The starting design was a helical minibinder of 65 residues, and it had no well-defined resting place on its target, a STAS domain-containing protein from an unclassified Micromonospora. All structures here were computer models, and all binding outcomes were predictions drawn from them, not measurements.

Target sequence: MTFTIVTSGEDPSVLLLDGELDLATLPQLNDRVDRLVEVGRTRILLDLSGLSFCDSTGLGGFVRGNNLCTDAGGWLRVVGANGGVARVLAATGLDRFLAPEPQGARPTGDRAGDDGAGGNPS

Starting binder sequence: SLEEFIEDIYRLVGPENPEEMRDHYKRTLEEVQKTPDEELKEMFGSPESAIEFFKALIEYFERQA

Structure prediction before any mutation:
Amino acid sequence: MTFTIVTSGEDPSVLLLDGELDLATLPQLNDRVDRLVEVGRTRILLDLSGLSFCDSTGLGGFVRGNNLCTDAGGWLRVVGANGGVARVLAATGLDRFLAPEPQGARPTGDRAGDDGAGGNPS
Amino acid sequence: SLEEFIEDIYRLVGPENPEEMRDHYKRTLEEVQKTPDEELKEMFGSPESAIEFFKALIEYFERQA
Repeated sequence: MTFTIVTSGEDPSVLLLDGELDLATLPQLNDRVDRLVEVGRTRILLDLSGLSFCDSTGLGGFVRGNNLCTDAGGWLRVVGANGGVARVLAATGLDRFLAPEPQGARPTGDRAGDDGAGGNPS
Repeated sequence: SLEEFIEDIYRLVGPENPEEMRDHYKRTLEEVQKTPDEELKEMFGSPESAIEFFKALIEYFERQA
């Protein structure tokens, strides 16, 4: 099979996607995200650096996963896209909406209320 | 399904600024229509799928606005 997912980390859970994400392989991503959320791991980072192809069906998986995570109090973000995958994300605007927050938004327990304006990265 | 995907996008970006996102997708559709078919195939699987997708997004967001 030309699509694999390697999961690492706990908060966030980091999923390294390798290969092609399309209608045939999307169920693997959906199942993995469902499993993580089911066990309470609702903050997920998708590393797309190994992804060679992603069409609109694959993008649906990212958005679905984020909505599932958000419904459970978490989030899903994407990083590392290149080539055609990066262009597809940009065309849909998802590169902005699923981008990780600026570096300063990590561990916000002390100043959480003040970090509500995480829209302007340095 | 396409309908589920569009609803999921709306939940992600739509409630705060549906008119702004509608306008963004209108501009994106214009760019898609100027993009060579070969490039659209690489990006979206087919030119028809890309156009249908962005038209459906615009239509959905217009109904919400």

Each design carried one or two swaps in the binder and was compared with the parent, the best design up to that point.

## Design 1

Loop residue Asn17 was swapped to Arg, and Phe53 in helix 4 to Leu; neither had an assignable partner. With both swaps in place, predicted binding rose, and this design became the parent. Arg17 made no lasting contact and Leu53 only grazed target Ser56, which left the gain unexplained and attributable only to the pair.

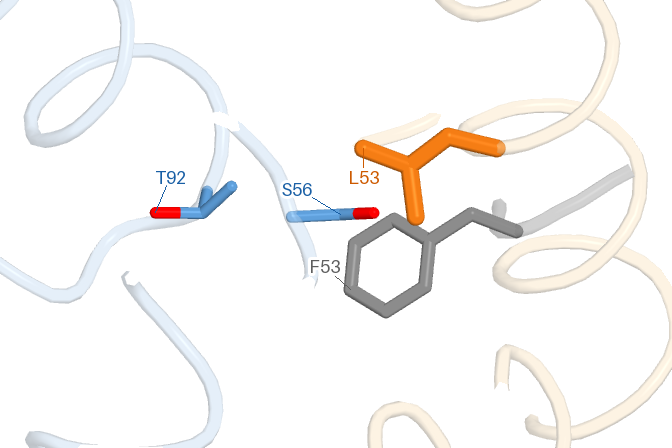
Phe53 to Leu near target Ser56 and Thr92, with the old side chain in gray, the new in orange and target residues in blue. Throughout, dashed lines are the polar contacts of just the one model drawn; the description keeps to bonds found in a majority of the models.

## Design 2

Leu12 in helix 1, which rested against target Val63, Phe97 and Leu98, was swapped to Val. Owing to this swap, the modeled complex strengthened, and Val12 was carried forward. It met target Val63, Leu94 and Leu98, suggesting that a shorter, branched side chain fitted this hydrophobic patch better.

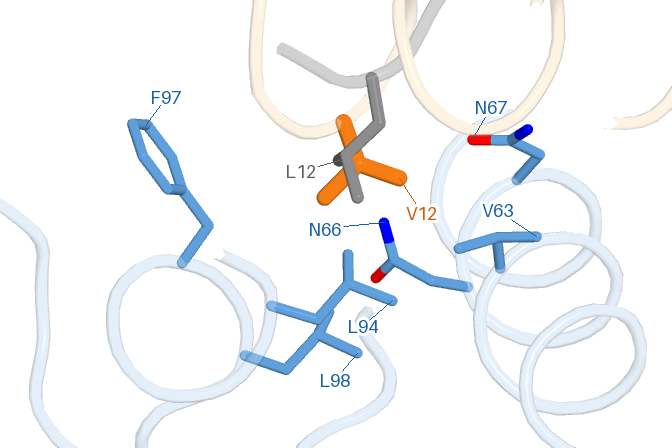
Leu12 to Val among target Val63, Leu94, Phe97 and Leu98.

## Design 3

Tyr25 in helix 2 was swapped to Phe. The tyrosine had lain against target Thr92 and hydrogen-bonded to its backbone. Introduced into the parent, the swap greatly loosened predicted binding and was dropped. The binder no longer found a definite pose. Since Phe lacks only the hydroxyl, that hydrogen bond was probably an anchor.

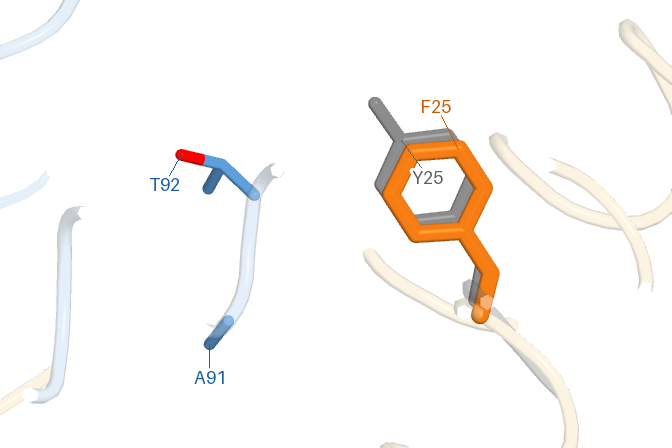
Tyr25 to Phe beside target Ala91 and Thr92.

## Design 4

Phe54 in helix 4, in contact with target Ala91, was swapped to Met. The binder bearing Met54 fell far short of the parent in the predictions. Met still reached Ala91, and binder Phe44 now did too, so lost contact was not the explanation. A rigid ring may have supported the binder's own packing better than a flexible chain.

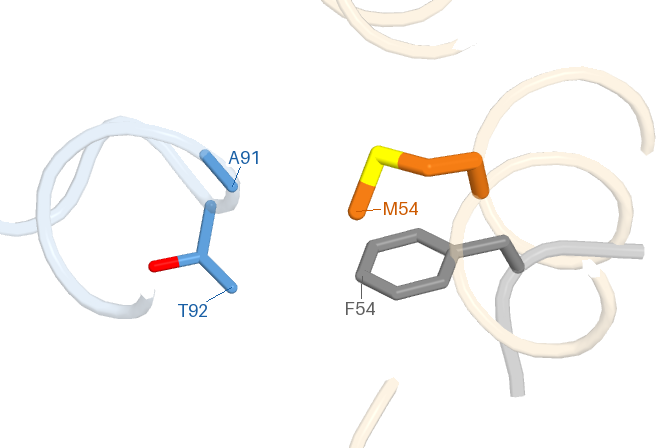
Phe54 to Met beside target Ala91 and Thr92.

## Design 5

Phe5 in helix 1, which covered target Ser56, Leu59 and Gly60, was swapped to Tyr. With Tyr5 in place, predicted binding fell sharply, and the parent stood. No reliable pose remained. Glycine exposes a helix surface that a ring can approach closely, and this snug spot may have accommodated an added hydroxyl poorly.

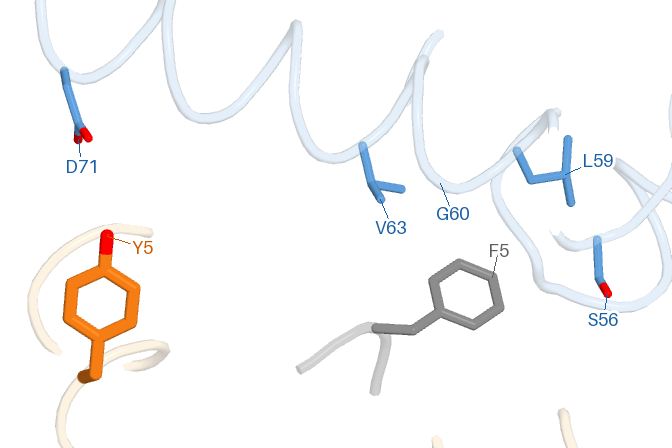
Phe5 to Tyr, overlaid on the parent's pose, near target Ser56, Leu59 and Gly60.

## Design 6

Met21 in helix 2, nestled against target Phe97, was swapped to Asn. The swap weakened the modeled complex and was set aside. Asn21 merely brushed target Arg96 and Phe97, although binder Phe54 gained contact with target Thr92. A short polar amide was probably a poor substitute for methionine's long, nonpolar reach toward the ring.

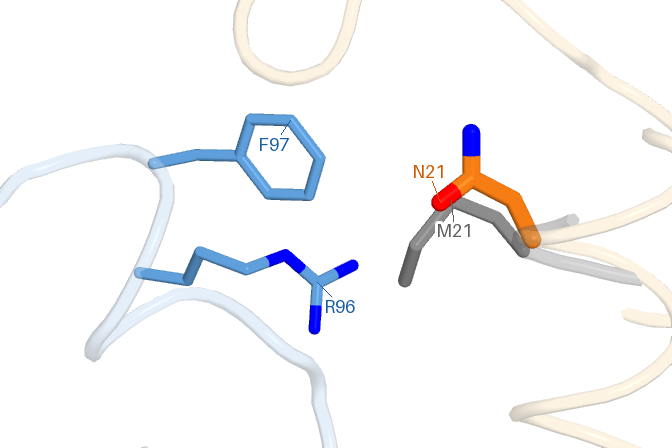
Met21 to Asn near target Arg96 and Phe97, with the old binder overlaid on the new pose.

## Design 7

Asp8 in helix 1 was swapped to Leu, and Lys41 in helix 3 to Arg. Asp8 had touched target Val63 and hydrogen-bonded through its backbone to target Asn67, while Lys41 had no regular partner. Built into the parent, the pair loosened predicted binding and was not kept. Leu8 retained Val63 but lost the hydrogen bond, a plausible cause, though a cost from Arg41, still unengaged, could not be excluded.

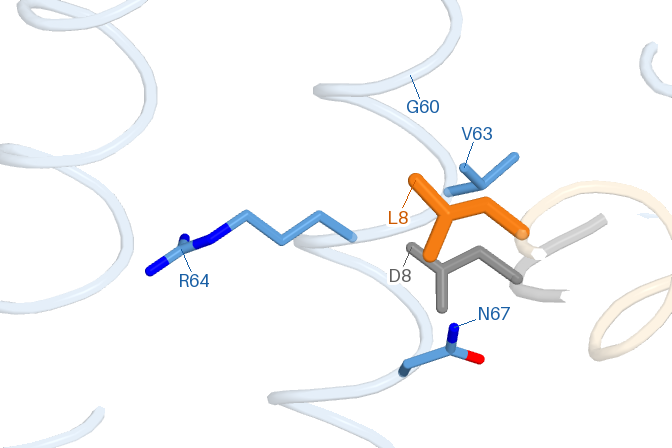
Asp8 to Leu near target Gly60, Val63, Arg64 and Asn67.

## Design 8

Phe54, the neighbor of target Ala91, was swapped to Tyr. The binder bearing Tyr54 was predicted to perform far below the parent, and Phe stayed. Its placement on the target became uncertain. Taken with Met54, this suggested a position that needed both the ring's shape and its wholly nonpolar character.

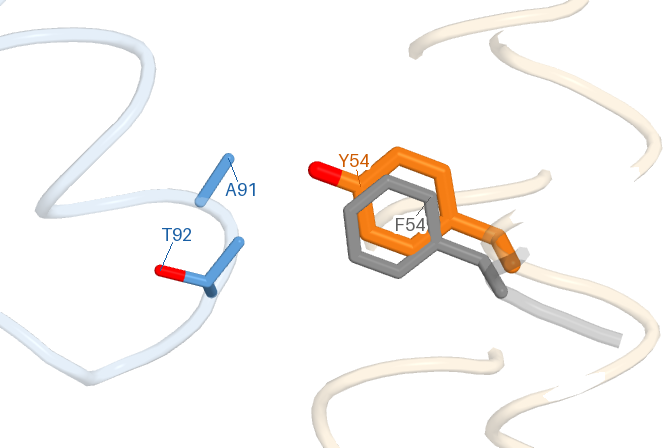
Phe54 to Tyr beside target Ala91 and Thr92.

## Design 9

In helix 1, Leu2 was swapped to Met and Val12 back to Leu. Leu2 had no persistent contact, whereas Val12 met target Val63, Leu94 and Leu98. With these swaps in place, predicted binding fell, and the parent was retained. Met2 stayed clear of the target, and Leu12 met Phe97 and Leu98. Binder Phe54 gained target Thr92, but binder His24 lost its hydrogen bond to the backbone of target Ala91. The bulkier Leu12 may have shifted the fit, consistent with design 2.

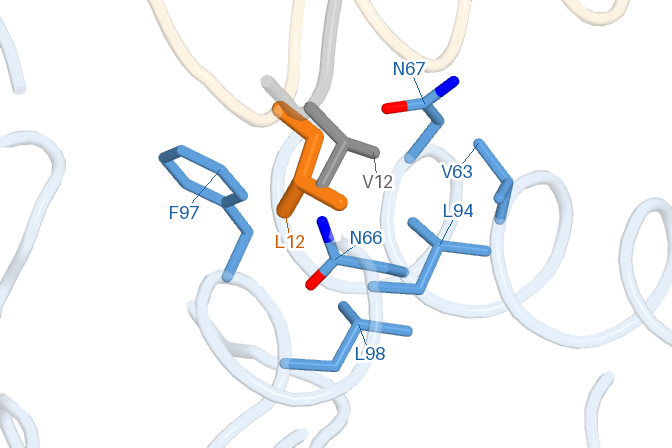
Val12 to Leu among target Val63, Leu94, Phe97 and Leu98.

## Design 10

In helix 2, Pro18 was swapped to Ala and Lys34 to Gln; neither had engaged the target steadily. Owing to the pair, the modeled complex strengthened, making this the new parent. Both positions remained out of contact, but binder Val12 and Arg17 gained target Phe97, while Val12 lost target Leu94. The effect was presumably indirect, perhaps because removing the rigid proline let the adjoining loop adjust, but the two swaps were never separated.

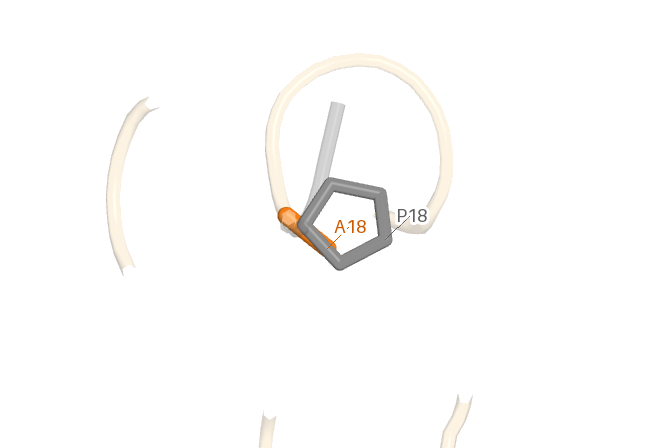
Pro18 to Ala, with the old binder overlaid on the new pose and no target residue near enough to draw.

## Design 11

Val12, now seated against target Val63 and Phe97, was swapped to Ala. Made in the parent, this swap loosened predicted binding and was discarded. Ala12 left both hydrophobic partners and only skimmed target Asn66 and Asn67. With Leu apparently too large and Ala too small, valine seemed the closest match in size.

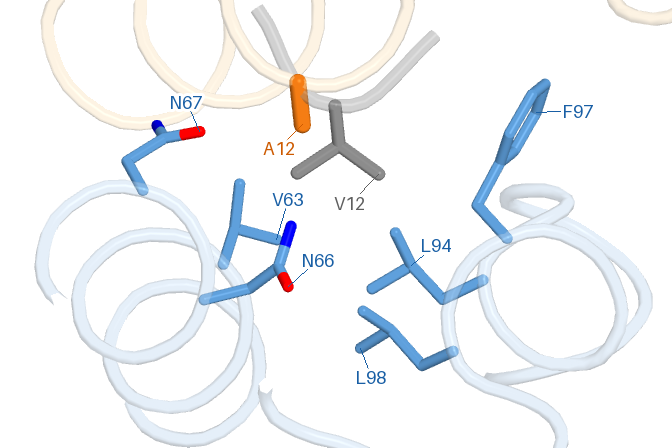
Val12 to Ala near target Val63, Asn66, Asn67 and Phe97.

## Design 12

Val13 in helix 1, another partner of target Phe97, was swapped to Ala. The binder bearing Ala13 underperformed the parent in the predictions, so Val remained. Ala still touched Phe97, but its lone methyl group probably buried less of the ring.

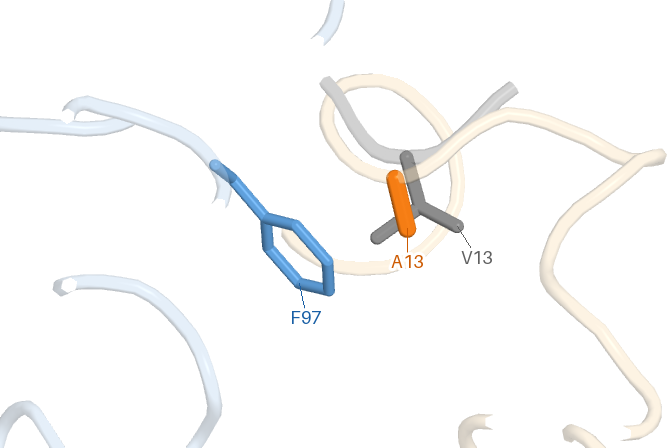
Val13 to Ala beside target Phe97.

## Design 13

Phe5 was swapped to Tyr and Tyr25 to Ile. Phe5 had spanned target Ser56, Leu59, Gly60 and Val63, and Tyr25 had both touched target Thr92 and hydrogen-bonded to its backbone. With the two swaps in place, predicted binding fell steeply, and neither was kept. Tyr5 held Ser56 and Gly60 and added a hydrogen bond to the Ser56 backbone, but lost Leu59 and Val63. Ile25 touched Thr92 without the hydrogen bond. Either loss could have mattered, as designs 3 and 5 suggested.

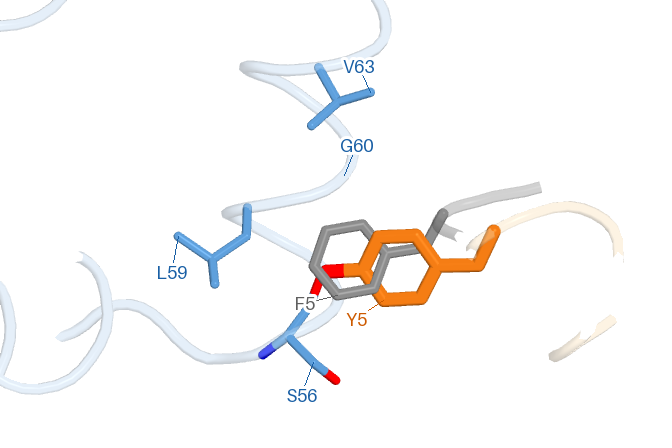
Phe5 to Tyr near target Ser56, Leu59, Gly60 and Val63.

## Design 14

Arg11 in helix 1 was swapped to Pro, and Phe54 to Tyr. Arg11 had lain along target Asn67 and formed a salt bridge with target Asp71; Phe54 had touched target Ala91. Together the swaps greatly weakened the modeled complex and were abandoned. No dependable pose emerged. Proline removes the charge and tends to disrupt helices, but Tyr54 alone had already been very costly, so proline's share was unknown.

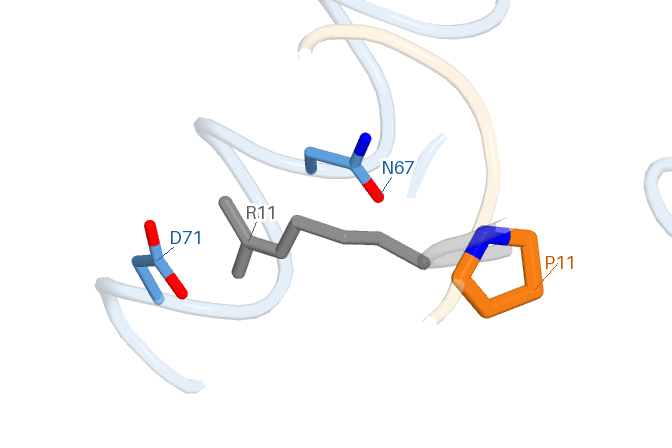
Arg11 to Pro, overlaid on the parent's pose, near target Asn67 and Asp71.

## Design 15

In helix 1, Ile9 was swapped to Leu and Arg11 to Tyr. Ile9 had just reached target Val63, while Arg11 engaged target Asn67 and Asp71. Introduced into the parent, the pair loosened predicted binding and went no further. Leu9 settled against target Leu94, and Tyr11 kept Asn67 but replaced the Asp71 salt bridge with a hydrogen bond. Binder Arg17 also approached the similarly charged target Arg96. Losing the charge pair was a plausible cause, though neither swap was tried alone.

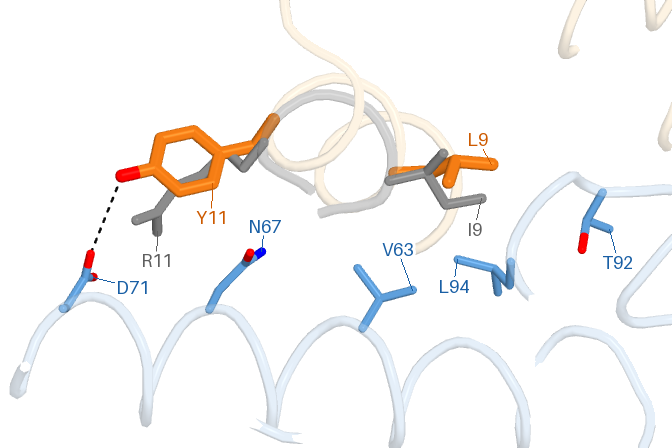
Arg11 to Tyr and Ile9 to Leu near target Val63, Asn67, Asp71 and Leu94.

## Design 16

Leu2, which had no lasting target contact, was swapped to Met on its own. The binder bearing Met2 outperformed the parent in the predictions and replaced it. Met2 made no steady contact either, and binder Arg17 drew near target Arg96, normally a repulsive pairing, so the contacts did not explain the gain. The result did point to Leu12 as the likelier liability in design 9.

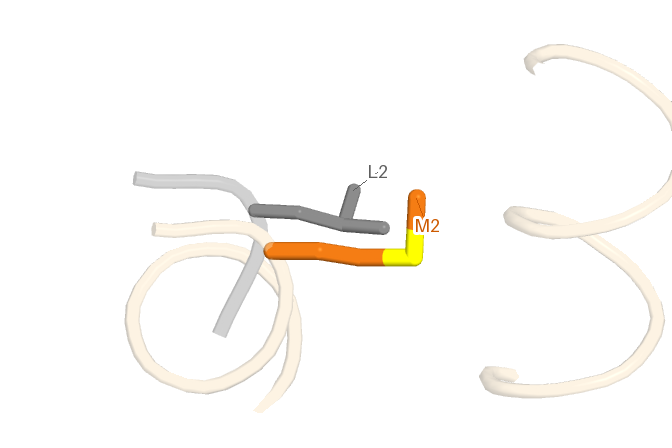
Leu2 to Met, with no target residue near enough to draw.

## Design 17

Asp8 was swapped to Ala. In this parent it touched target Val63 and hydrogen-bonded to target Asn67 through both backbone and side chain. With Ala8 in place, predicted binding fell, and Asp was retained. Ala kept Val63 and binder Val12 gained target Leu98, but the bonds to Asn67 vanished. As with Leu8, nonpolar contact apparently could not replace them.

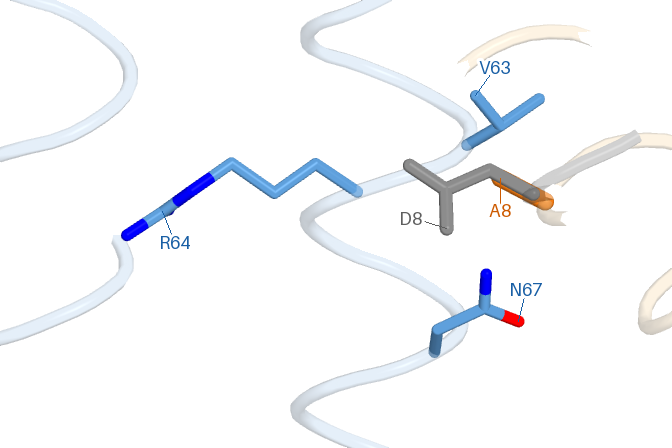
Asp8 to Ala near target Val63, Arg64 and Asn67.

## The complex and its preferences

The best binder was design 16, which carried Leu2 to Met, Leu12 to Val, Asn17 to Arg, Pro18 to Ala, Lys34 to Gln and Phe53 to Leu. It was predicted to bind far better than the starting design, with a confidently modeled interface.

Final binder sequence: SMEEFIEDIYRVVGPERAEEMRDHYKRTLEEVQQTPDEELKEMFGSPESAIELFKALIEYFERQA

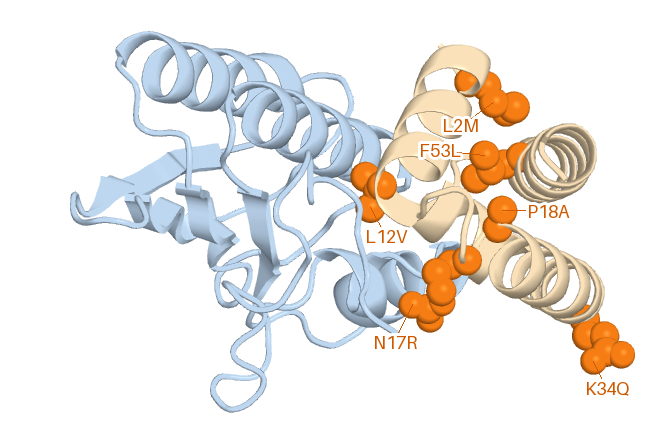
The whole final complex, with the target in pale blue, the binder in pale orange and side chains that differ from the start as orange spheres.

The predictions favored closely fitted nonpolar side chains on the target's largely helical face. These were binder Phe5 over target Ser56, Leu59, Gly60 and Val63, binder Val12 against target Val63 and Phe97, binder Val13 and Met21 around Phe97, and binder Phe54 at target Ala91.

They also favored specific polar partners: binder Tyr25 for the backbone of target Thr92, binder Asp8 for target Asn67 and, less certainly, binder Arg11 for target Asp71. Other modeled contacts were never tested by a swap. These included salt bridges from binder Glu20 and Glu39 to target Arg96 and Arg87, respectively, and hydrogen bonds from binder His24 to the backbone of target Ala90 and Ala91, and from the backbone of binder Met43 to that of target Ser56.

The predictions most strongly disfavored adding a hydroxyl to Phe5 or Phe54, removing it from Tyr25, or exchanging the ring of Phe54 for Met. They also went against shrinking or enlarging Val12, trimming Val13, putting a short polar residue at position 21, or giving up the hydrogen bonds of Asp8.